The target is a four-helix bundle protein from a Patescibacteria bacterium. Its binding site is a largely helical surface that mixes hydrophobic, polar and charged side chains, and a 69-residue minibinder faced it mainly with its second and third helices and adjoining loops.

Target sequence: MKYHEHYSYQIGYKLSNIIWKIVKKWDYFSQDTIGKQLVRSIDAISSNIAEGWHRYYKKDKILFFNYSRSSFYESLDFINKAINRNLITKEESQIIQNLIREFPKSMNGLIKGTKENLKK

Starting binder: SLLKDLLDEVKASPPNQVLSILVRWGKASPDDEDLLDIIDDEIAFIFANRDKPPEEVAKTIIRHLEEKV

Here is the predicted structure of the unmutated complex.
Amino acid sequence: MKYHEHYSYQIGYKLSNIIWKIVKKWDYFSQDTIGKQLVRSIDAISSNIAEGWHRYYKKDKILFFNYSRSSFYESLDFINKAINRNLITKEESQIIQNLIREFPKSMNGLIKGTKENLKK
Amino acid sequence: SLLKDLLDEVKASPPNQVLSILVRWGKASPDDEDLLDIIDDEIAFIFANRDKPPEEVAKTIIRHLEEKV
Repeated sequence: MKYHEHYSYQIGYKLSNIIWKIVKKWDYFSQDTIGKQLVRSIDAISSNIAEGWHRYYKKDKILFFNYSRSSFYESLDFINKAINRNLITKEESQIIQNLIREFPKSMNGLIKGTKENLKK
Repeated sequence: SLLKDLLDEVKASPPNQVLSILVRWGKASPDDEDLLDIIDDEIAFIFANRDKPPEEVAKTIIRHLEEKV
């Protein structure tokens, strides 16, 4: 299996594309403040999965998969702030809510599988 | 227990801060799989119930956590 075929990567990549389209609609002040931070953190979800996937040692893999999970939680905090500031519409939040529900299930499975099945 | 500590913090906090509490705990507790599953489920519940009053959502979350303590 390649890293981009894993469900956690696919969710992170979809979130990146959806968030990019949302943030592109914002006024410059919002883009330059919370928008930058949200785009950076949401893009780190998939980037850290790709990084961990290519690490040789189990502990390095788990470290980067945990970075991806931490980036996911950071993104949720920015998304909540963006929603409260009326920067993310109800329709936009509905598009992402299933991805928010599914990512931690998939990522926790990847971390557990890495801990249990990798010998090195 | 950590679940009891999370419940106590949620009960002591304004309803509109529950998501921030859950996020902070999720970032801080990477090795407790059962706690993370509970945290992640309640986060998803918040995002699925944005149309409800924060007080109602917080009460439901408290009940969910009490059932598991």

All structures here were computed, and every effect on binding is a judgment of a predicted interface, not a measurement. Each variant was built on the running best and compared with it. Residues named below belong to the binder if numbered up to 50, and to the target if numbered higher.

## Variant 1: P30F, E33F, D40M

The binder's Pro30 grazed the target's Asn66 and Arg69, and Glu33 grazed Lys112. Asp40, in helix 3, hydrogen-bonded to Tyr73 and Asn108 and lay against Pro104. With P30F, E33F and D40M, predicted binding weakened sharply.

Phe30 met Asn66, Phe33 met Asn108 and Ile111, and Met40 reached Phe72, Leu76 and Ile100. The added hydrophobic contact may not have repaid the loss of Asp40's hydrogen bonds, although no mutation was tested separately.

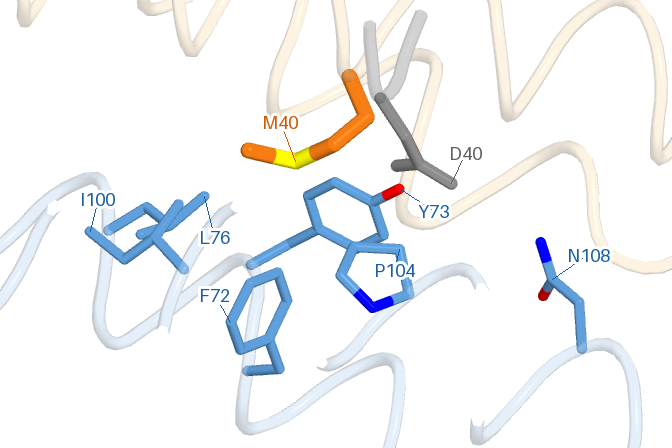
D40M near the target's Tyr73, Leu76 and Asn108, with the old side chain gray, the new one orange and target residues blue. Only one of the repeated predictions is pictured each time, with dashes for its possible hydrogen bonds; a bond that most other predictions lack is treated as absent in the text.

## Variant 2: K27R, D40N, R50S

Lys27 in helix 2 rested on the target's Tyr73, Asp40 bonded to Tyr73 and Asn108, and the loop residue Arg50 touched Ile83. Computationally, the binder carrying K27R, D40N and R50S bound far less favorably than the running best.

Arg27 stayed on Tyr73, and Ser50 traded Ile83 for hydrogen bonds to Lys90 and Ser93. Asn40 kept the Tyr73 bond but lost Asn108, while Ile43 left Tyr73. Removing the charge at 40 or the long side chain at 50 could have been costly.

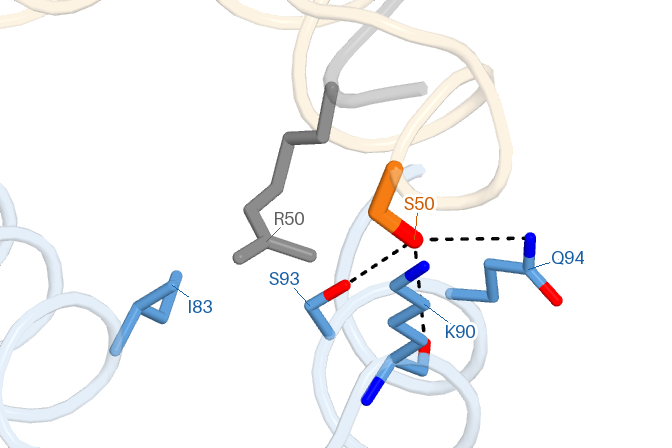
R50S beside the target's Ile83, Lys90 and Ser93.

## Variant 3: P30N

Pro30, in the loop after helix 2, only brushed the target's Asn66 and Arg69. Upon P30N, the complex was predicted to form about as readily.

Asn30 made a backbone hydrogen bond to Arg69, apparently too little by itself to matter.

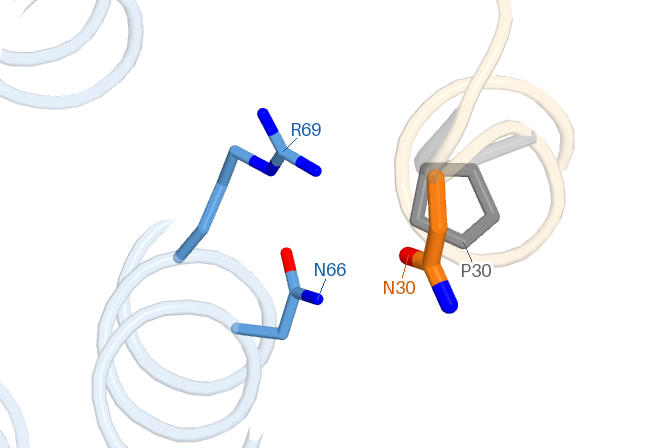
P30N beside the target's Asn66 and Arg69.

## Variant 4: F47A

Phe47 in helix 3 sat against the target's Leu76, Ile79, Ile83 and Ile100. When F47A modified the binder, its predicted affinity fell steeply.

The variant could not be placed reliably on the target. Alanine removes the whole ring, which suggests that covering this hydrophobic patch anchored the complex.

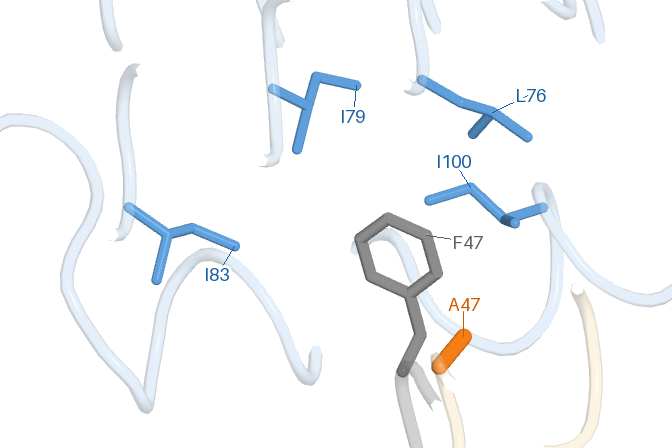
F47A with the target's Leu76, Ile79, Ile83 and Ile100.

## Variant 5: F47M

The ring of Phe47 covered the hydrophobic patch around Leu76 and Ile100. With F47M, modelled binding weakened.

Met47 lost those contacts and made only a backbone hydrogen bond to Gln97. The salt bridge from the binder's Asp31 to Lys115 also disappeared. A flexible chain probably could not replace a broad, rigid ring.

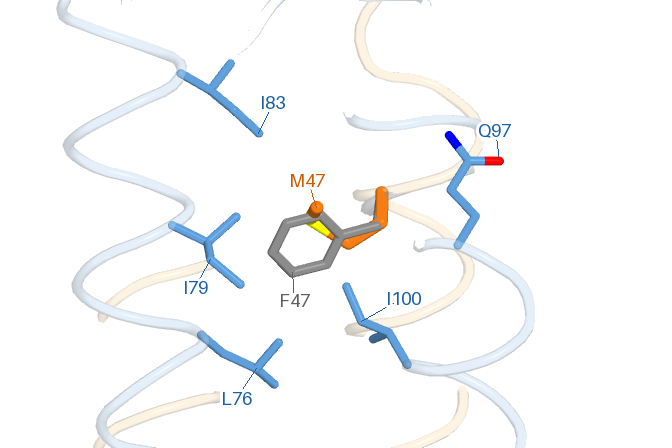
F47M with the target's Leu76, Gln97 and Ile100.

## Variant 6: D41N

Asp41 in helix 3 made only glancing contact with the target's Lys105. Computationally, the binder carrying D41N bound comparably to the running best.

Asn41 was equally peripheral, so the charge here seemed to contribute little.

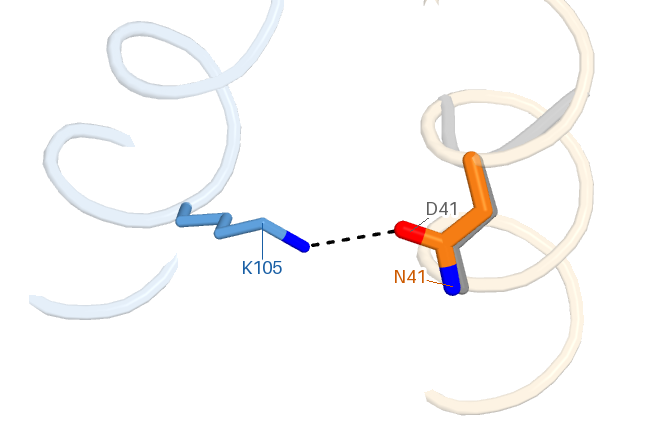
D41N near the target's Lys105.

## Variant 7: P30M

Pro30 lay just within reach of Asn66 and Arg69. Upon P30M, the modelled complex formed about as readily.

Met30 spread across Asn66, Arg69, Ser70 and Tyr73, and its backbone bonded to Arg69. However, the Asp31–Lys115 salt bridge and the Asp40–Asn108 hydrogen bond were lost, so gains and losses may have cancelled.

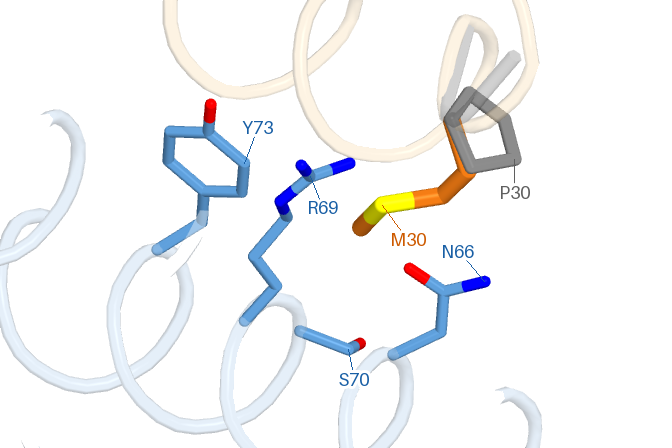
P30M with the target's Asn66, Arg69, Ser70 and Tyr73.

## Variant 8: D31Y, D40T, R50T

The loop residue Asp31 paired with the target's Lys115, Asp40 bonded to Tyr73 and Asn108, and Arg50 leaned on Ile83. Once D31Y, D40T and R50T were introduced, predicted affinity fell greatly.

Tyr31 found no stable partner, while Thr50 kept Ile83. Thr40 touched Arg101 and Pro104 without hydrogen bonding, and Ile43 left Tyr73. These losses apparently outweighed a new Asp41–Arg101 salt bridge. Every replacement of Asp40 had fared poorly, though always alongside other mutations.

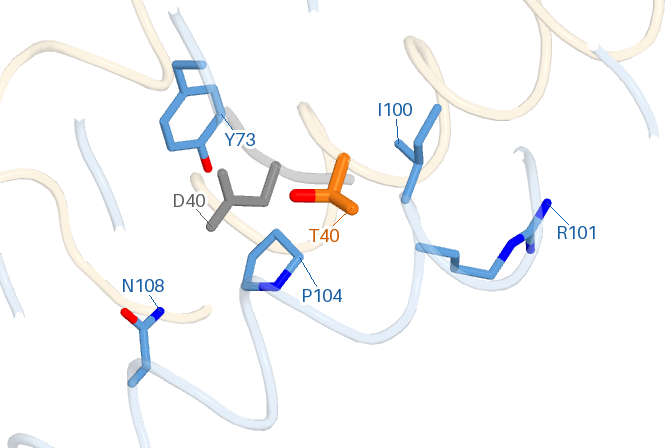
D40T with the target's Tyr73, Arg101, Pro104 and Asn108.

## Variant 9: E33K, A44P, A48H

Along helix 3, Ala44 rested against the target's Arg101, while Glu33 and Ala48 skimmed Lys112 and Gln97, respectively. With E33K, A44P and A48H, predicted binding weakened drastically.

No dependable binding arrangement emerged. Proline lacks the backbone NH that a helix needs and may have distorted this one, while Lys33 brought positive charge toward a basic region. Neither explanation was tested alone.

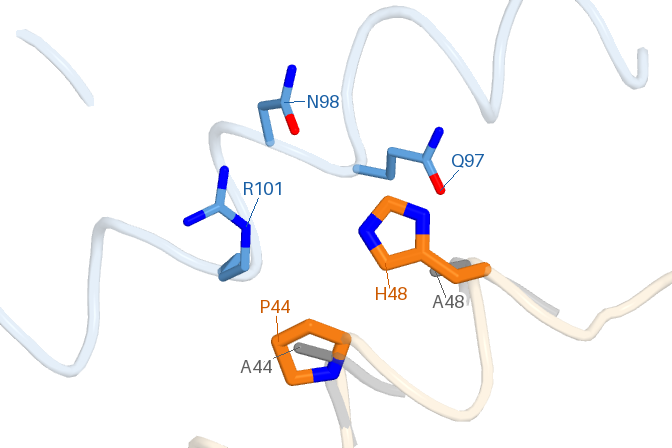
A48H and A44P near the target's Gln97, Asn98 and Arg101, with the variant overlaid on the earlier design's pose.

## Variant 10: G26V

Gly26 in helix 2 hardly reached the target's Tyr73. Computationally, the binder carrying G26V bound unfavorably compared with the running best.

Val26 contacted Tyr73, but the binder's Ile43 lost Leu76. Valine branches close to the backbone and is a modest helix former, so it may have fitted this spot awkwardly.

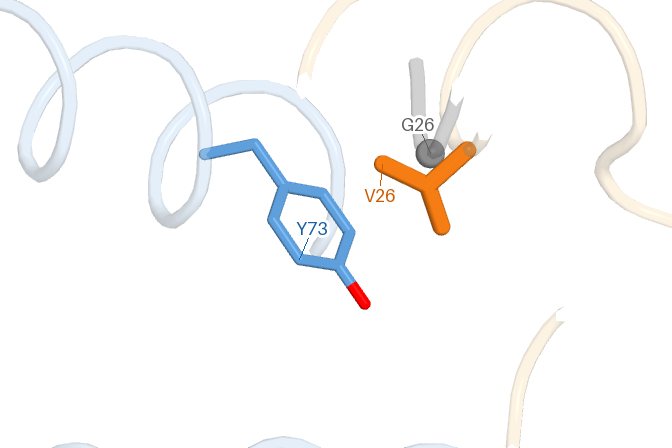
G26V beside the target's Tyr73.

## Variant 11: N16E, G26A, P30Q

Asn16 in helix 2 had no consistent partner, Gly26 grazed Tyr73, and Pro30 grazed Asn66 and Arg69. Upon N16E, G26A and P30Q, the complex was predicted to form more readily, and this variant became the running best.

Glu16 still had no partner, but Ala26 met Tyr73, and Gln30 hydrogen-bonded to Arg69 and the backbone of Asn66. Ser20 gained a bond to Asp77, and Glu33 formed salt bridges with Arg69 and Lys115, while the Asp31–Lys115 and Ile43–Leu76 contacts disappeared. Alanine's small, helix-favoring side chain and glutamine's polar reach plausibly both helped, but the credit could not be divided.

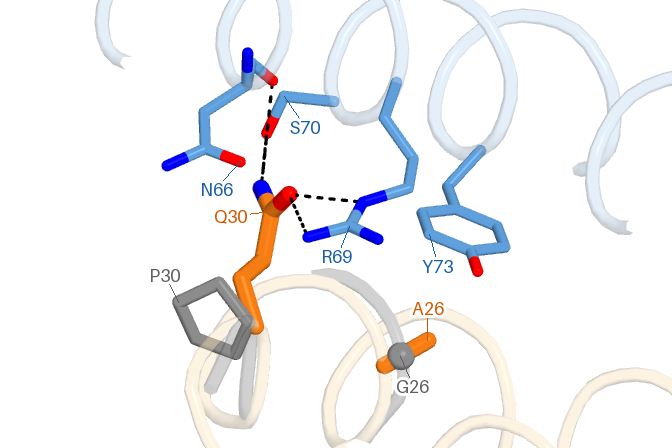
P30Q and G26A with the target's Asn66, Arg69, Ser70 and Tyr73.

## Variant 12: F47I

In the new running best, Phe47 contacted the target's Leu76 and Ile100. When F47I altered the binder, its computed affinity dropped sharply.

Ile47 retained only Ile100. The shorter, branched side chain seemed unable to span the patch, again suggesting that shape mattered as well as hydrophobicity.

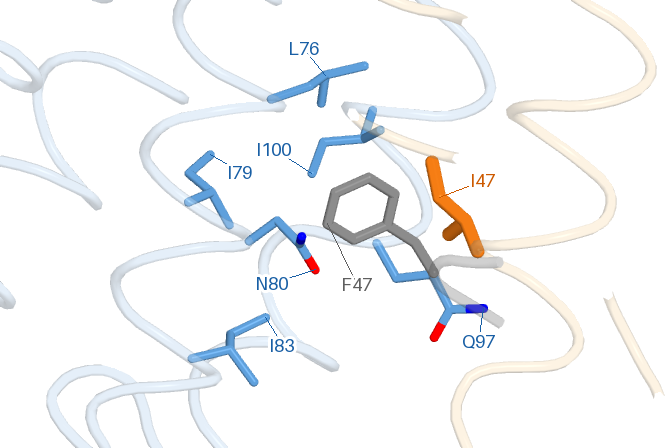
F47I with the target's Leu76, Ile79, Ile83 and Ile100.

## Variant 13: V23A

Val23 in helix 2 pressed against the target's Tyr73. With V23A, predicted binding improved, and the mutation was carried forward into a new running best.

Ala23 lay against Leu76 and Asp77, and Glu16 now made backbone hydrogen bonds to Asn80 and Asn84. Some contacts were given up, including Lys27 with Tyr73 and Glu33 with Lys115. The smaller side chain probably let helix 2 settle closer along the target.

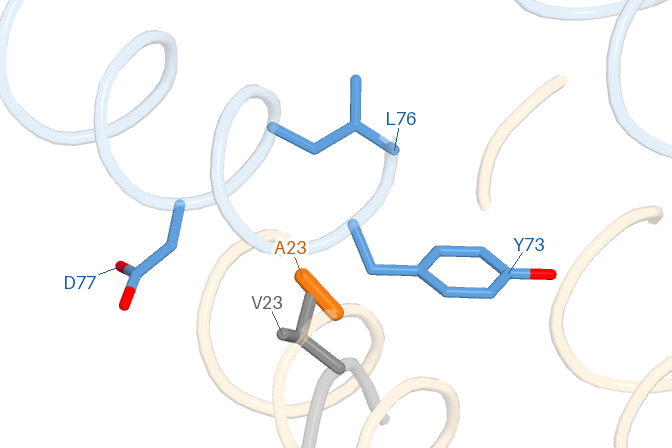
V23A with the target's Tyr73, Leu76 and Asp77.

## Variant 14: E16H

Glu16 touched the target's Asn84 and made backbone bonds to it and Asn80. Computationally, the binder carrying E16H bound much like the running best.

His16 preserved all these contacts. Backbone bonds need no particular side chain, which likely explained the tolerance.

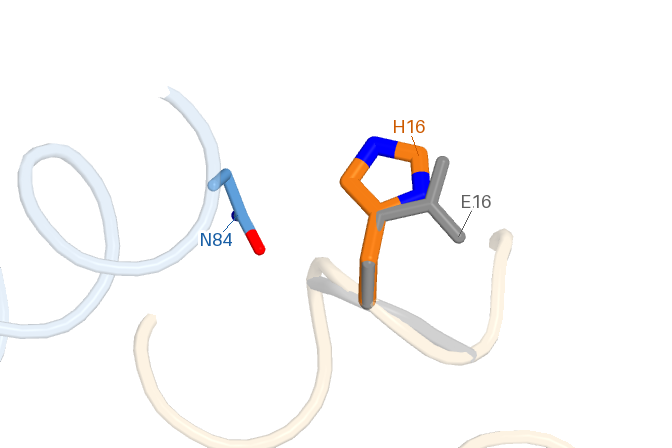
E16H beside the target's Asn84.

## Variant 15: L19I, A23M, E33R

Leu19 rested on the target's Asn80, Ala23 on Leu76 and Asp77, and Glu33 paired with Arg69. Upon L19I, A23M and E33R, the modelled complex formed far less readily.

Ile19 and Met23 kept the same partners, but Glu16 lost Asn80 and Asn84, perhaps because the bulkier Met23 propped helix 2 away. Arg33 gave up the salt bridge and sat near the like-charged Lys112. Either crowding or repulsion could have contributed.

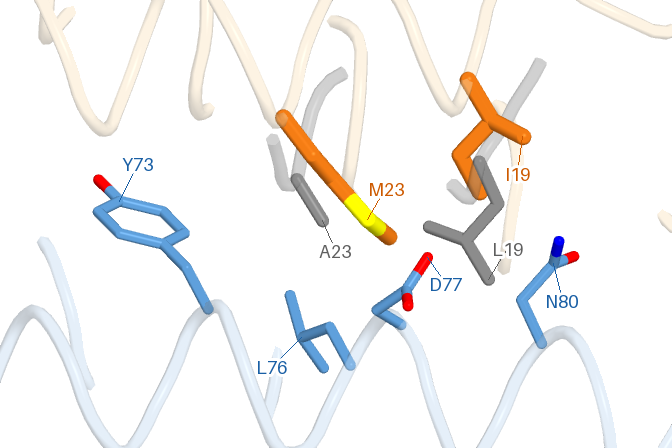
A23M and L19I with the target's Tyr73, Leu76, Asp77 and Asn80.

## Variant 16: E16Q, K27H, F47L

Glu16 bonded through its backbone to Asn80 and Asn84, and Lys27 touched Ser70 and paired with Glu74. Phe47 now nestled among Leu76, Ile79, Ser93, Ile96, Gln97 and Ile100. With the binder modified by E16Q, K27H and F47L, its expected affinity fell steeply.

Gln16 kept the backbone bonds, His27 lost the salt bridge, and Leu47 held only Gln97 and Ile100. Arg50 also lost its close fit against Ser93. Given the earlier single mutations at 47, the missing ring was the likeliest cause, though it was not isolated here.

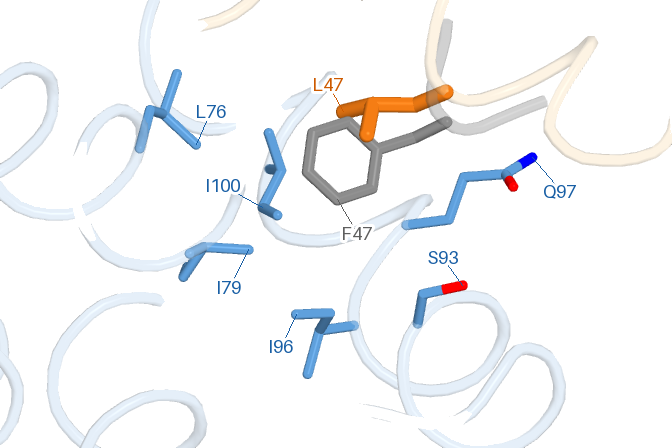
F47L with the target's Leu76, Ile79, Ile96, Gln97 and Ile100.

## Variant 17: I43V

Ile43 in helix 3 touched the target's Tyr73 and Leu76. With I43V, predicted binding held steady.

Val43 kept Leu76 but not Tyr73, and Lys27 moved against Glu74. A slightly smaller hydrophobic side chain appeared sufficient.

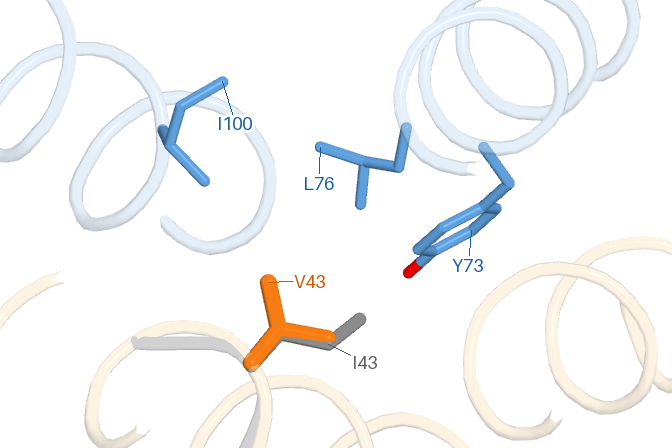
I43V with the target's Tyr73, Leu76 and Ile100.

## Variant 18: K27M

Lys27 lay against the target's Ser70 and formed a salt bridge with Glu74. Computationally, the binder carrying K27M bound on a par with the running best.

Met27 lay along Tyr73 and Glu74. Its nonpolar contact may have compensated for the lost charge pair.

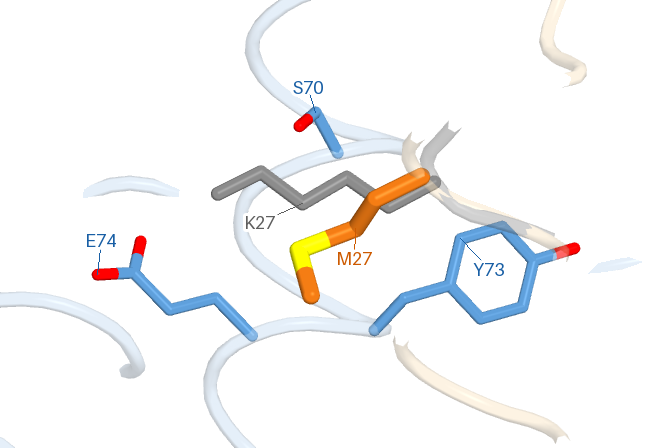
K27M with the target's Ser70, Tyr73 and Glu74.

## Variant 19: L19K, S20A, A26G

Along helix 2, Leu19 touched the target's Asn80, Ser20 hydrogen-bonded to Asp77 and Asn80, and Ala26 met Tyr73. Upon L19K, S20A and A26G, the complex was predicted to form much less readily.

Its position on the target was too uncertain for contacts to be read. The mutations added a charge and removed a hydroxyl and a methyl group, which together may have undermined this helix's fit.

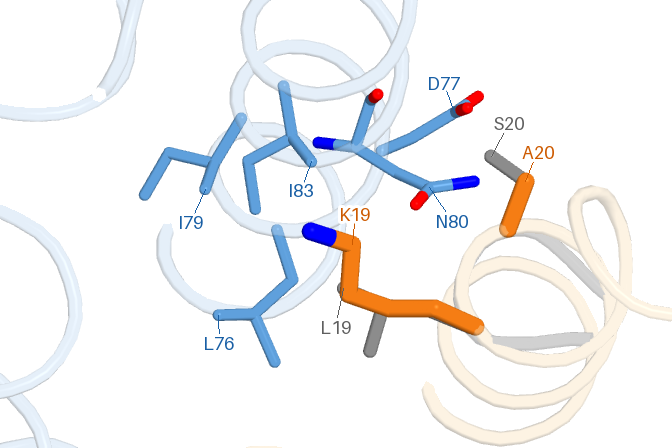
L19K and S20A near the target's Leu76, Asp77 and Asn80, with the variant overlaid on the earlier design's pose.

## What the target wants

The best design overall was variant 13, carrying N16E, V23A, G26A and P30Q. It was predicted to bind far better than the starting binder, with a confidently modelled interface.

Final binder: SLLKDLLDEVKASPPEQVLSILARWAKASQDDEDLLDIIDDEIAFIFANRDKPPEEVAKTIIRHLEEKV

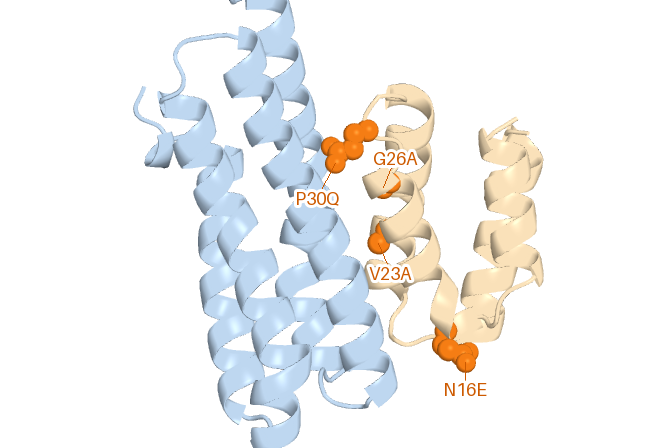
The final complex, with the target pale blue, the binder pale orange and side chains that differ from the start as orange spheres.

The predictions most clearly favored phenylalanine at binder position 47, over the target's hydrophobic patch of Leu76, Ile79, Ile96 and Ile100. Nearby, position 43 accepted isoleucine or valine. Helix 2 fared best with alanine at 23 and 26, close to the target's Tyr73, Leu76 and Asp77.

Around this core, the favored design placed polar side chains opposite polar partners: Ser20 with Asp77 and Asn80, Gln30 and Glu33 with Arg69, Asp40 with Tyr73, and Arg50 with Ser93. Support for these, and for Leu19 against Asn80, came from combined mutations and was less certain. Positions 16, 27 and 41 each tolerated a substitution.

The predictions argued against aliphatic replacements for Phe47 and against valine at 23 or 26. More tentatively, they disfavored replacing Asp40, putting positive charge at 33 and placing proline within helix 3.